Student: The target is a HicB-like antitoxin domain protein from the Patescibacteria group: MNWLNSQSKIRVTELAVSLPVAFIEEGNTVIAYTPSLDLSTCGQNKTEAKKMFEEAVQIFFDDLVESDTVDEVLSGLGWKKDLKQASWVPPVVSQESIGVKVPALA

The starting antibody Fv, with its heavy chain (HC) and light chain (LC) each numbered sequentially, is: VH: EVKLVESGGGLVKPGGSLKLSCAASGFTFSRAIMSWVRQTPEKRLEWVVSIMSNGMTFYLDSVKGRFTVSRDNARNILYLQMTSLRSEDTAMYFCARSLGPYVYTLKGLGVWGAGTSVTVSS VL: DVLMTQTPLSLPVSLGDQASISCRSSQTINPEYGLSTLDWFLQKPGQSPKLLIYKISKRFSGVPDRFSGSGSGTDFTLKISRVEAEDLGVYYCFQSSWTRQTFGGGTKLEIK

This is the structural model for those sequences.
């Protein structure tokens, strides 16, 4: 049996990963965005935008698996393998809110 | 192979109506953002409308209220219903799909059809 | 609306030349949060437009590496390192957000 042929068909199992998501108003729409994948979608409100984002992420990974490009694409987005946990780690250091001063309305 | 084939163009008088179709194959149509783009006789390109997988639509301001995009995900057909047509609507109309496999949910005009011609003239 | 201005309108070249096409927007193209981006298309004579570059600098599938895109803010450039006969035609830049999408007026790349 040829071990190299078996290894070329390795499938990634699903592992839970949390992504940072920003919700941004643009006109009458809400955009959902994650820097971890450089992926956005939109909806008529935050609830719909979140639902659309969850679906968009699922489609994104479905497409990577079908095209056998998970390693190439995630590495290009700055994700790293944690071989100990058999998982991909997104390139997120932290999320913070920083207080700033803005010009007052005239 | 991804294929987009537009049809339904023709000659119509100002104020008239016309319905364009785009038959799609070779990809998961229901997941894609689909668009209509037109090219005027002066070779200017104009984005006309996009429709998301959930049916949410975005229109060029000058066609709002006159054009209606729809999609039939069971038959893989994109439609553009045009009404109250004006001379400035004269153009080649292209059907376009969003970007490729892992970016179906992103905007873009990754694959274009050959177009169907619409002429609005007295 | 976002106005996209391309220069030059016509770019005569000899085969093998380097070519550079400019696109300027009336508003900042902000790729952060996926708000807006800039793409490039080529329309060869008698054909529909074809995507070359998306997200400012990424080559679409099958596009030769002699094509490169760059820029930020309001100023963007498409470069062709060695023009070939198959590169002749009209180049369009294109900005898109979720609600508004605008093409530039086009730049015709043609033989001197």
């Amino acid at each position: 049996m040829n071990w190299l042929n078996s290894q070329s068909k390795i499938r990634v199992t699903e592992l839970a990963v949390s992504l940072p998501v920003a919700f941004i108003e643009e006109g009458n729409t809400v955009i959902a965005y994650t820097p971890s994948l450089d992926l956005s979608t939109c909806g008529q409100n935050k609830t719909e935008a979140k639902k659309m984002f969850e679906e968009a992420v699922q489609i994104f990974f479905d497409d990577l698996v079908e095209s056998d490009t998970v390693d190439e694409v995630l590495s290009g987005l700055g994700w790293k393998k944690d071989l100990k946990q058999a998982s991909w780690v997104p390139p997120v250091v932290s999320q913070e809110s920083i207080g700033v001063k803005v010009p007052a309305l005239a | 192979e991804v294929k987009l084939v537009e049809s339904g163009g023709g000659l119509v008088k100002p104020g008239g109506s016309l319905k364009l179709s785009c038959a799609a194959s070779g990809f998961t149509f229901s997941r894609a953002i689909m668009s209509w783009v037109r090219q005027t006789p002066e070779k200017r390109l104009e984005w006309v409308v996009s429709i998301m997988s959930n049916g949410m639509t975005f229109y060029l301001d000058s066609v709002k209220g006159r054009f209606t995009v729809s999609r039939d995900n069971a038959r893989n057909i994109l439609y553009l219903q045009m009404t109250s047509l004006r001379s400035e609507d004269t153009a080649m109309y292209f059907c376009a799909r969003s970007l490729g496999p892992y970016v179906y949910t992103l905007k873009g005009l990754g694959v274009w059809g050959a177009g169907t011609s619409v002429t609005v003239s007295s | 609306d976002v106005l996209m201005t391309q220069t030059p309108l016509s770019l005569p070249v000899s085969l093998g030349d380097q070519a550079s096409i400019s696109c300027r927007s009336s508003q900042t193209i902000n790729p952060e949060y996926g708000l807006s981006t800039l793409d490039w298309f080529l329309q060869k004579p008698g054909q529909s437009p074809k995507l070359l570059i998306y997200k400012i600098s990424k080559r679409f599938s099958g596009v030769p590496d002699r094509f490169s895109g760059s820029g930020s803010g309001t100023d963007f450039t498409l470069k062709i390192s060695r023009v070939e006969a198959e590169d002749l035609g009209v180049y369009y830049c294109f900005q898109s957000s979720w609600t508004r999408q605008t093409f530039g007026g086009g730049t015709k790349l043609e033989i001197k």

Tutor: Every structure and change in binding here is a computed prediction, unconfirmed by measurement.

Student: What does HC Y102F + LC Y33F do?

Tutor: It ranks level with the parent, our best design so far. Both edits remove a hydroxyl. LC F33 in CDR-L1 still lies against target A22, I24 and Y33, so the ring seems sufficient there. HC F102 in CDR-H3 loses its steady contact with target L64. Neither edit is kept.

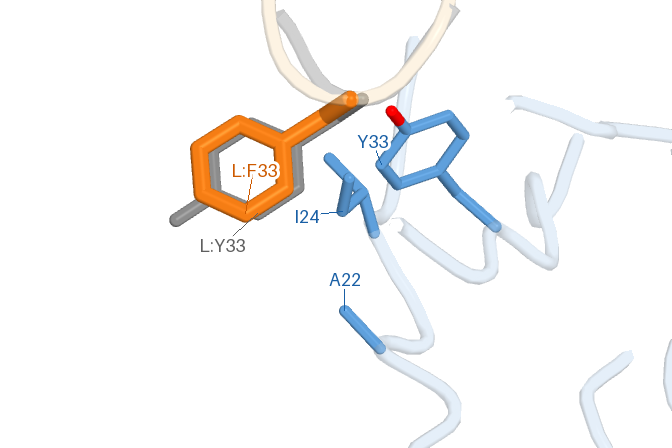
LC Y33F beside target A22, I24 and Y33, with the old side chain gray, the new one orange and target residues blue. Each close-up shows one of several predicted models, with close polar atoms joined by dashes; the discussion ignores those that don't recur across predictions.

Student: And LC L35F + LC K55F?

Tutor: That is expected to be a much weaker binder. In the parent, LC L35 grazes target I24 and I31, while LC K55 in CDR-L2 forms a salt bridge with target D38. Phenylalanine cannot supply that charge, but the candidate has no reliable pose, so the cause stays uncertain.

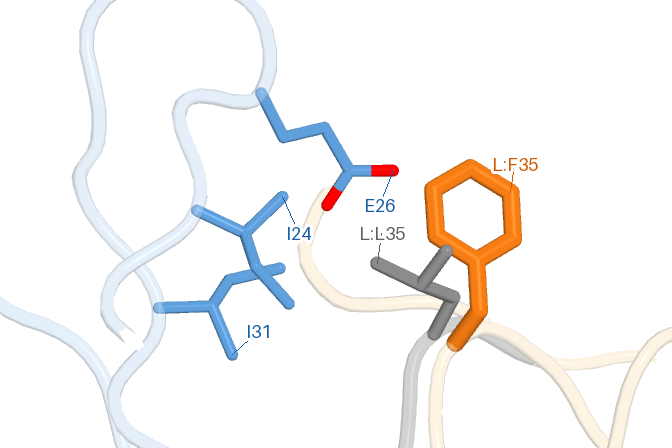
LC L35F laid onto the parent's pose, near target I24, E26 and I31.

Student: What about HC Y102H?

Tutor: It scores about the same. Histidine rests against target L64 as tyrosine does, suggesting that a smaller, more polar ring can serve. The parent stays.

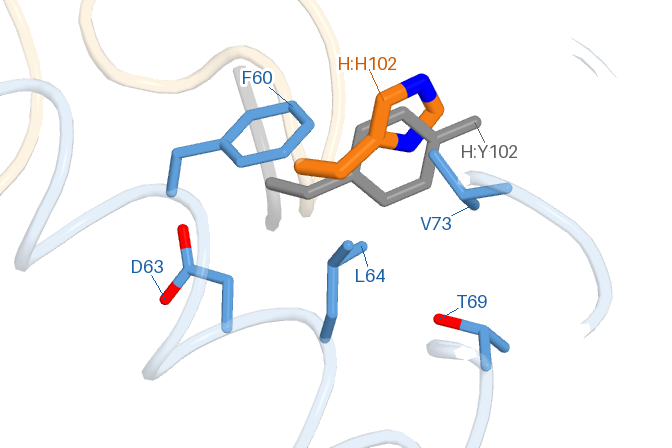
HC Y102H among target F60, D63, L64, T69 and V73.

Student: How does HC M56L + LC W98P fare?

Tutor: It comes out behind in the prediction. The parent's HC M56 in CDR-H2 covers target T29, C42, G43 and Q44. LC W98 in CDR-L3 spans target I31, S40, T41 and C42, hydrogen-bonding to S40. Proline has neither that broad ring nor its donor, though with no dependable pose, neither edit can be singled out.

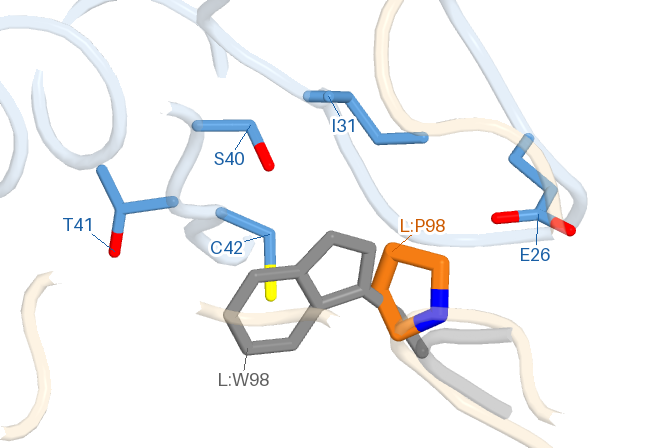
LC W98P near target E26, I31, S40, T41 and C42.

Student: Next is HC P101A + LC S97R.

Tutor: The ranking hardly moves, and neither is kept. Before and after, HC 101 only brushes target D63, and LC 97 only brushes target E26. Arginine could pair with that glutamate, but no salt bridge appears.

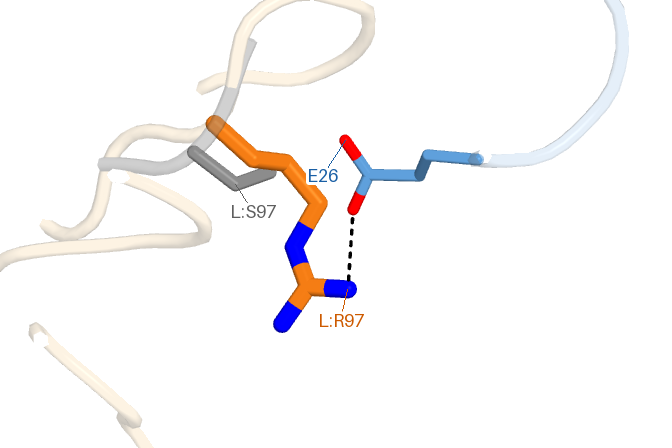
LC S97R beside target E26.

Student: What happens with HC S53W?

Tutor: It is predicted to bind more tightly and becomes the parent. Serine at this CDR-H2 position scarcely reaches target M52. Tryptophan lies along the target helix at M52, E55, A56 and I59 and hydrogen-bonds to E55, so its large ring and NH both seem useful. The pose shifts too: HC M52 moves from target C42 to target M52, and HC M56 trades target T29 and G43 for E48 and M52.

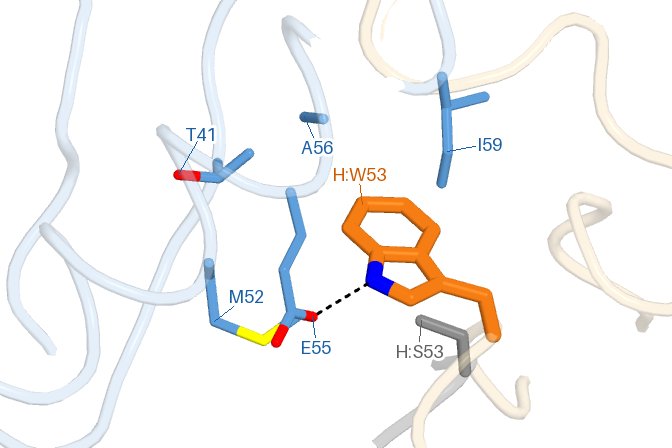
HC S53W with target T41, M52, E55, A56 and I59.

Student: And HC P101F + LC Y33M?

Tutor: The prediction is essentially unchanged, so the parent stands. HC F101 makes only glancing contact with target D38 and S40, where proline has no steady partner. LC M33 holds target I24 and Y33 but loses A22, and HC R31 loses its salt bridge to target D62.

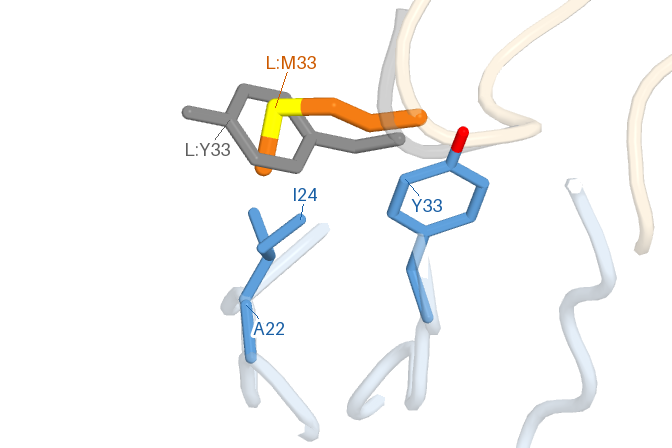
LC Y33M beside target A22, I24 and Y33.

Student: What about HC L106R + LC G34D?

Tutor: This candidate scores above the parent, and both edits carry forward. HC L106 in CDR-H3 has no steady contact, whereas arginine reaches the backbone of target D38 with a hydrogen bond. LC G34 barely meets target Y33 and S40, whereas aspartate sits against both and hydrogen-bonds to S40. Either new bond could help. Elsewhere, HC N54 gains a hydrogen bond to target E55, while HC R31 loses its bridge to target D62.

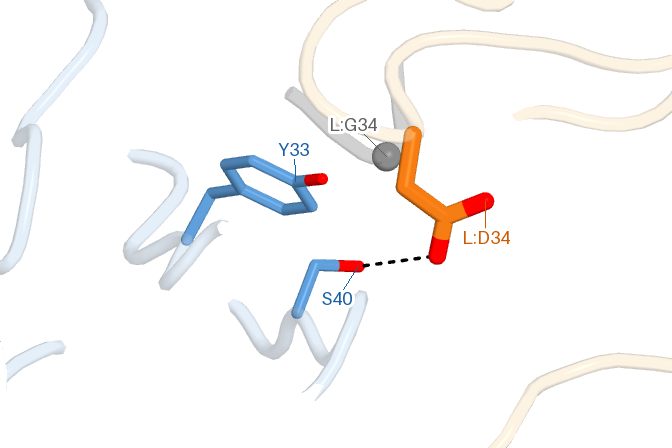
LC G34D beside target Y33 and S40.

Student: Does HC T28H change anything?

Tutor: It ranks about even and is not kept. In CDR-H1, histidine turns a faint contact with target E66 into a hydrogen bond, but HC R31 loses contact with target D62. The two may offset each other.

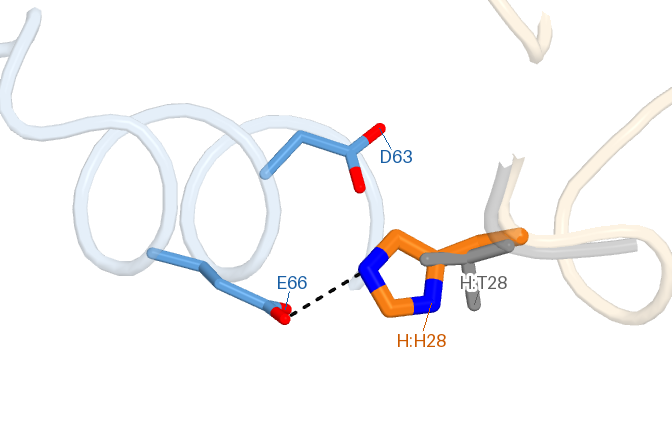
HC T28H near target D63 and E66.

Student: How about HC R31Y + LC W98I?

Tutor: It falls far behind in the prediction. HC R31 in CDR-H1 forms salt bridges with target D63 and E66; tyrosine hydrogen-bonds to E66 but offers no charge. LC I98 retains target I31 and C42, losing T41 and the bond to S40. The pose shifts, and HC W53 and N54 both lose their bonds to target E55. Either edit could be responsible.

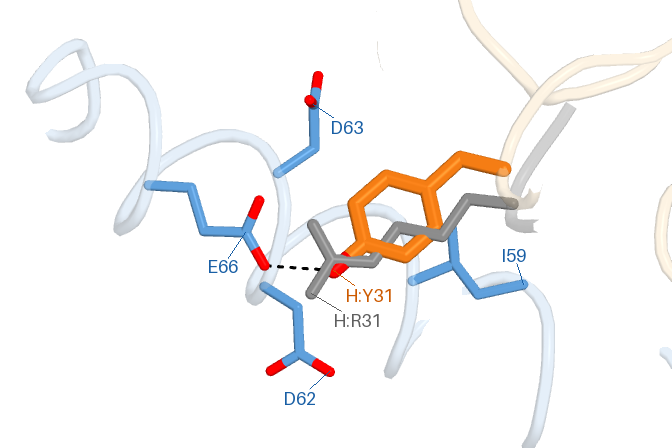
HC R31Y with target I59, D62, D63 and E66.

Student: What does HC Y102H do on this parent?

Tutor: Again it scores level and is left out. HC Y102 now touches target L64, T69 and V73, and histidine covers the same patch.

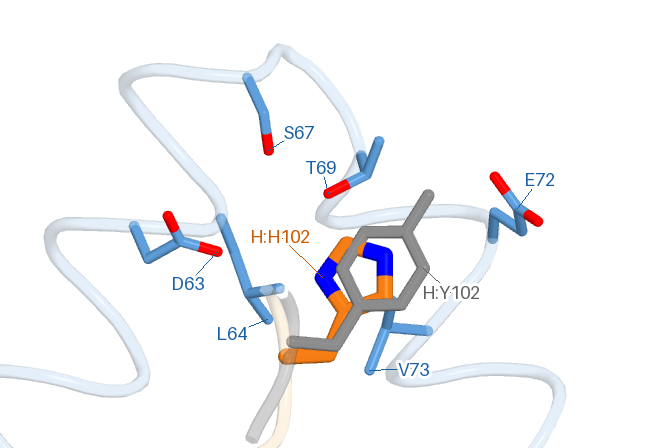
HC Y102H with target D63, L64, S67, T69, E72 and V73.

Student: And LC L35V?

Tutor: It is predicted to bind about as tightly, so leucine stays. The shorter valine keeps target I31 and exchanges I24 for E26, suggesting some latitude for aliphatic side chains here.

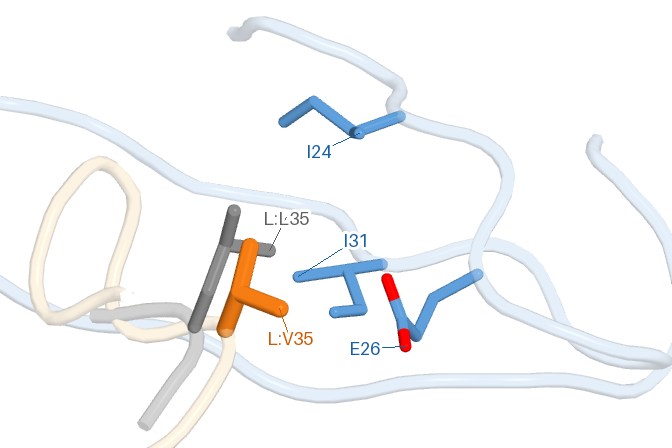
LC L35V near target I24, E26 and I31.

Student: What comes of HC M52F + HC V103F?

Tutor: It is expected to be a stronger binder and becomes the parent. HC M52 touches target M52, while phenylalanine also reaches C42, plausibly filling nonpolar space between helix and strand. HC F58 gains target T29, and the HC Y102 backbone hydrogen-bonds to target D63. HC 103 has no steady target contact either way, but an indirect contribution remains possible.

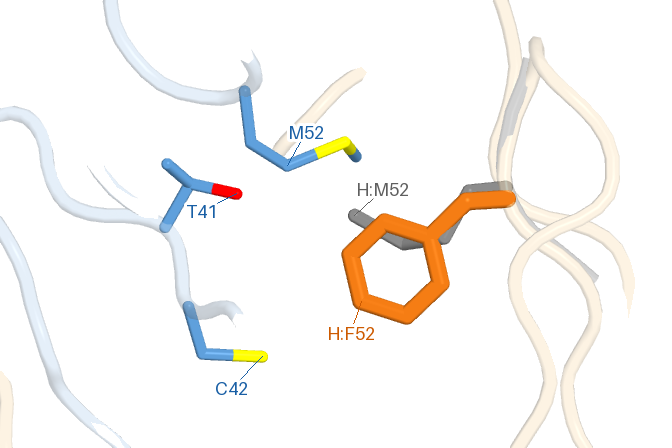
HC M52F with target T41, C42 and M52.

Student: What about HC R31G?

Tutor: It ranks worse. Arginine lies against target I59, D62 and D63 and forms salt bridges with D63 and E66, while glycine only skims I59. HC N54 also loses its bond to target E55. This lone edit suggests that the acidic stretch of helix favors a long, positive side chain.

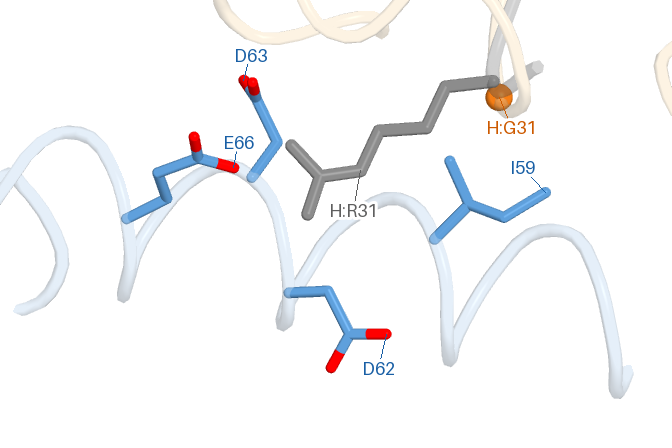
HC R31G near target I59, D62, D63 and E66.

Student: And HC W53S + HC P101Y?

Tutor: That scores far below the parent. Serine gives up tryptophan's helix packing and its bond to target E55, leaving a light touch on target M52. HC Y101 finds no steady partner, where proline grazes target D63. The pose shifts and HC R31 loses its salt bridges. I suspect the missing tryptophan, though the edits are not separated.

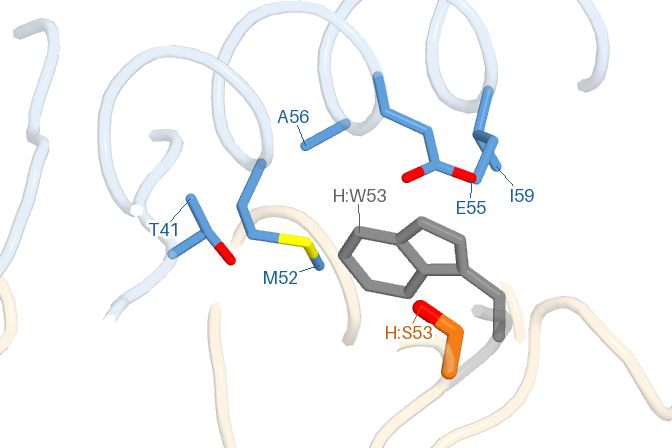
HC W53S with target T41, M52, E55, A56 and I59.

Student: How does HC T105V + LC L35P do?

Tutor: It is predicted to bind much more weakly. HC T105 in CDR-H3 sits against target A56 and I59, whereas valine contacts D38 instead. LC P35 loses leucine's hold on target I24 and I31, and neighboring LC D34 no longer packs against target S40. Proline may distort CDR-L1, or the lost threonine hydroxyl may matter.

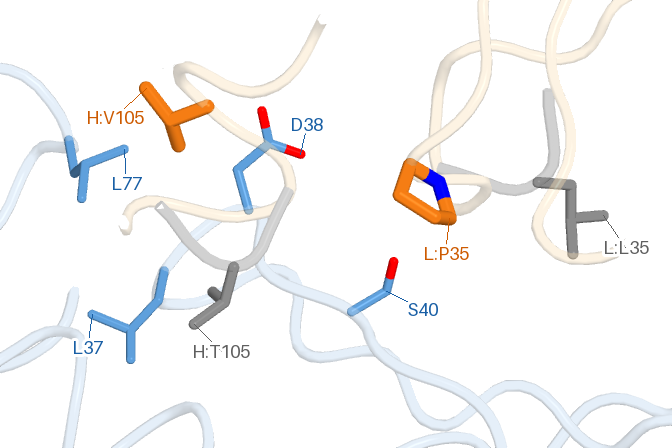
HC T105V + LC L35P, with the old binder laid onto the new pose, near target L37, D38, S40 and L77.

Student: What about HC W53S + LC Y33F?

Tutor: It ranks far worse. LC F33 preserves the contacts with target A22, I24 and Y33, and appeared harmless in an earlier pair. That points toward HC S53, which again loses most of the helix contact. HC F52 also lets go of target M52, and HC R31 loses its bridge to target E66, so tryptophan may steady its neighbors.

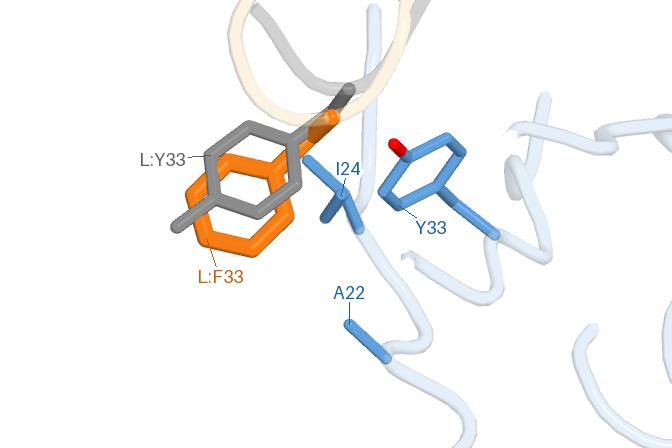
LC Y33F beside target A22, I24 and Y33.

Student: And HC N54D + LC Y33K?

Tutor: The prediction puts it far behind. HC N54 in CDR-H2 hydrogen-bonds to target E55. Aspartate gains a salt bridge with target K51 but places a negative charge beside E55. LC K33 keeps target Y33 while losing the nonpolar A22 and I24. Repulsion, lost packing or both could explain it.

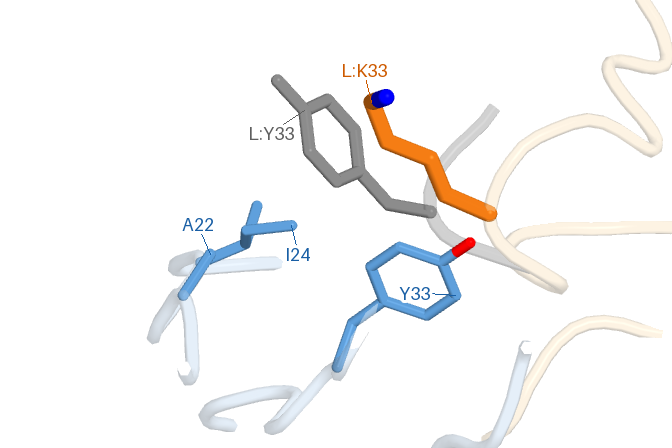
LC Y33K near target A22, I24 and Y33.

Student: Which design is best overall?

Tutor: The one carrying HC M52F + HC S53W + HC V103F + HC L106R + LC G34D. It is expected to be a much stronger binder than the start, with a confidently predicted interface. Its sequence is: VH: EVKLVESGGGLVKPGGSLKLSCAASGFTFSRAIMSWVRQTPEKRLEWVVSIFWNGMTFYLDSVKGRFTVSRDNARNILYLQMTSLRSEDTAMYFCARSLGPYFYTRKGLGVWGAGTSVTVSS VL: DVLMTQTPLSLPVSLGDQASISCRSSQTINPEYDLSTLDWFLQKPGQSPKLLIYKISKRFSGVPDRFSGSGSGTDFTLKISRVEAEDLGVYYCFQSSWTRQTFGGGTKLEIK

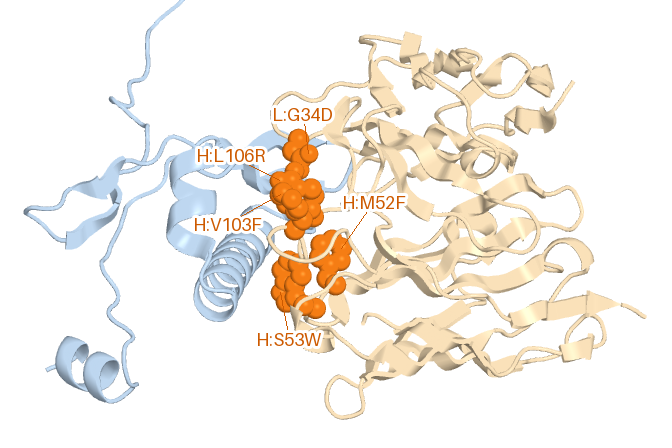
The final complex, with the target pale blue, the binder pale orange and side chains that differ from the start as orange spheres.

Student: So what does this target want from a binder?

Tutor: The predictions favor broad packing along its helix, secured by matching polar partners. The clearest cases are tryptophan at HC 53, over target M52 to I59, and arginine at HC 31, facing target D63 and E66. Around them, the favored design has an aromatic at HC 52, a neutral hydrogen-bonding residue at HC 54 and threonine at HC 105.

On the target's strands, it uses LC W98 across I31 and S40 to C42, LC D34 at S40, and LC K55 and HC R106 at D38. Support for these comes from paired edits, so it is less certain. HC 102 tolerates different rings, LC 33 an aromatic or methionine, and LC 35 leucine or valine.

The predictions argue against shrinking HC 31 or HC 53. More tentatively, they disfavor proline at LC 35 or LC 98, an acid beside target E55, lysine at LC 33, and loss of the positive charge at LC 55.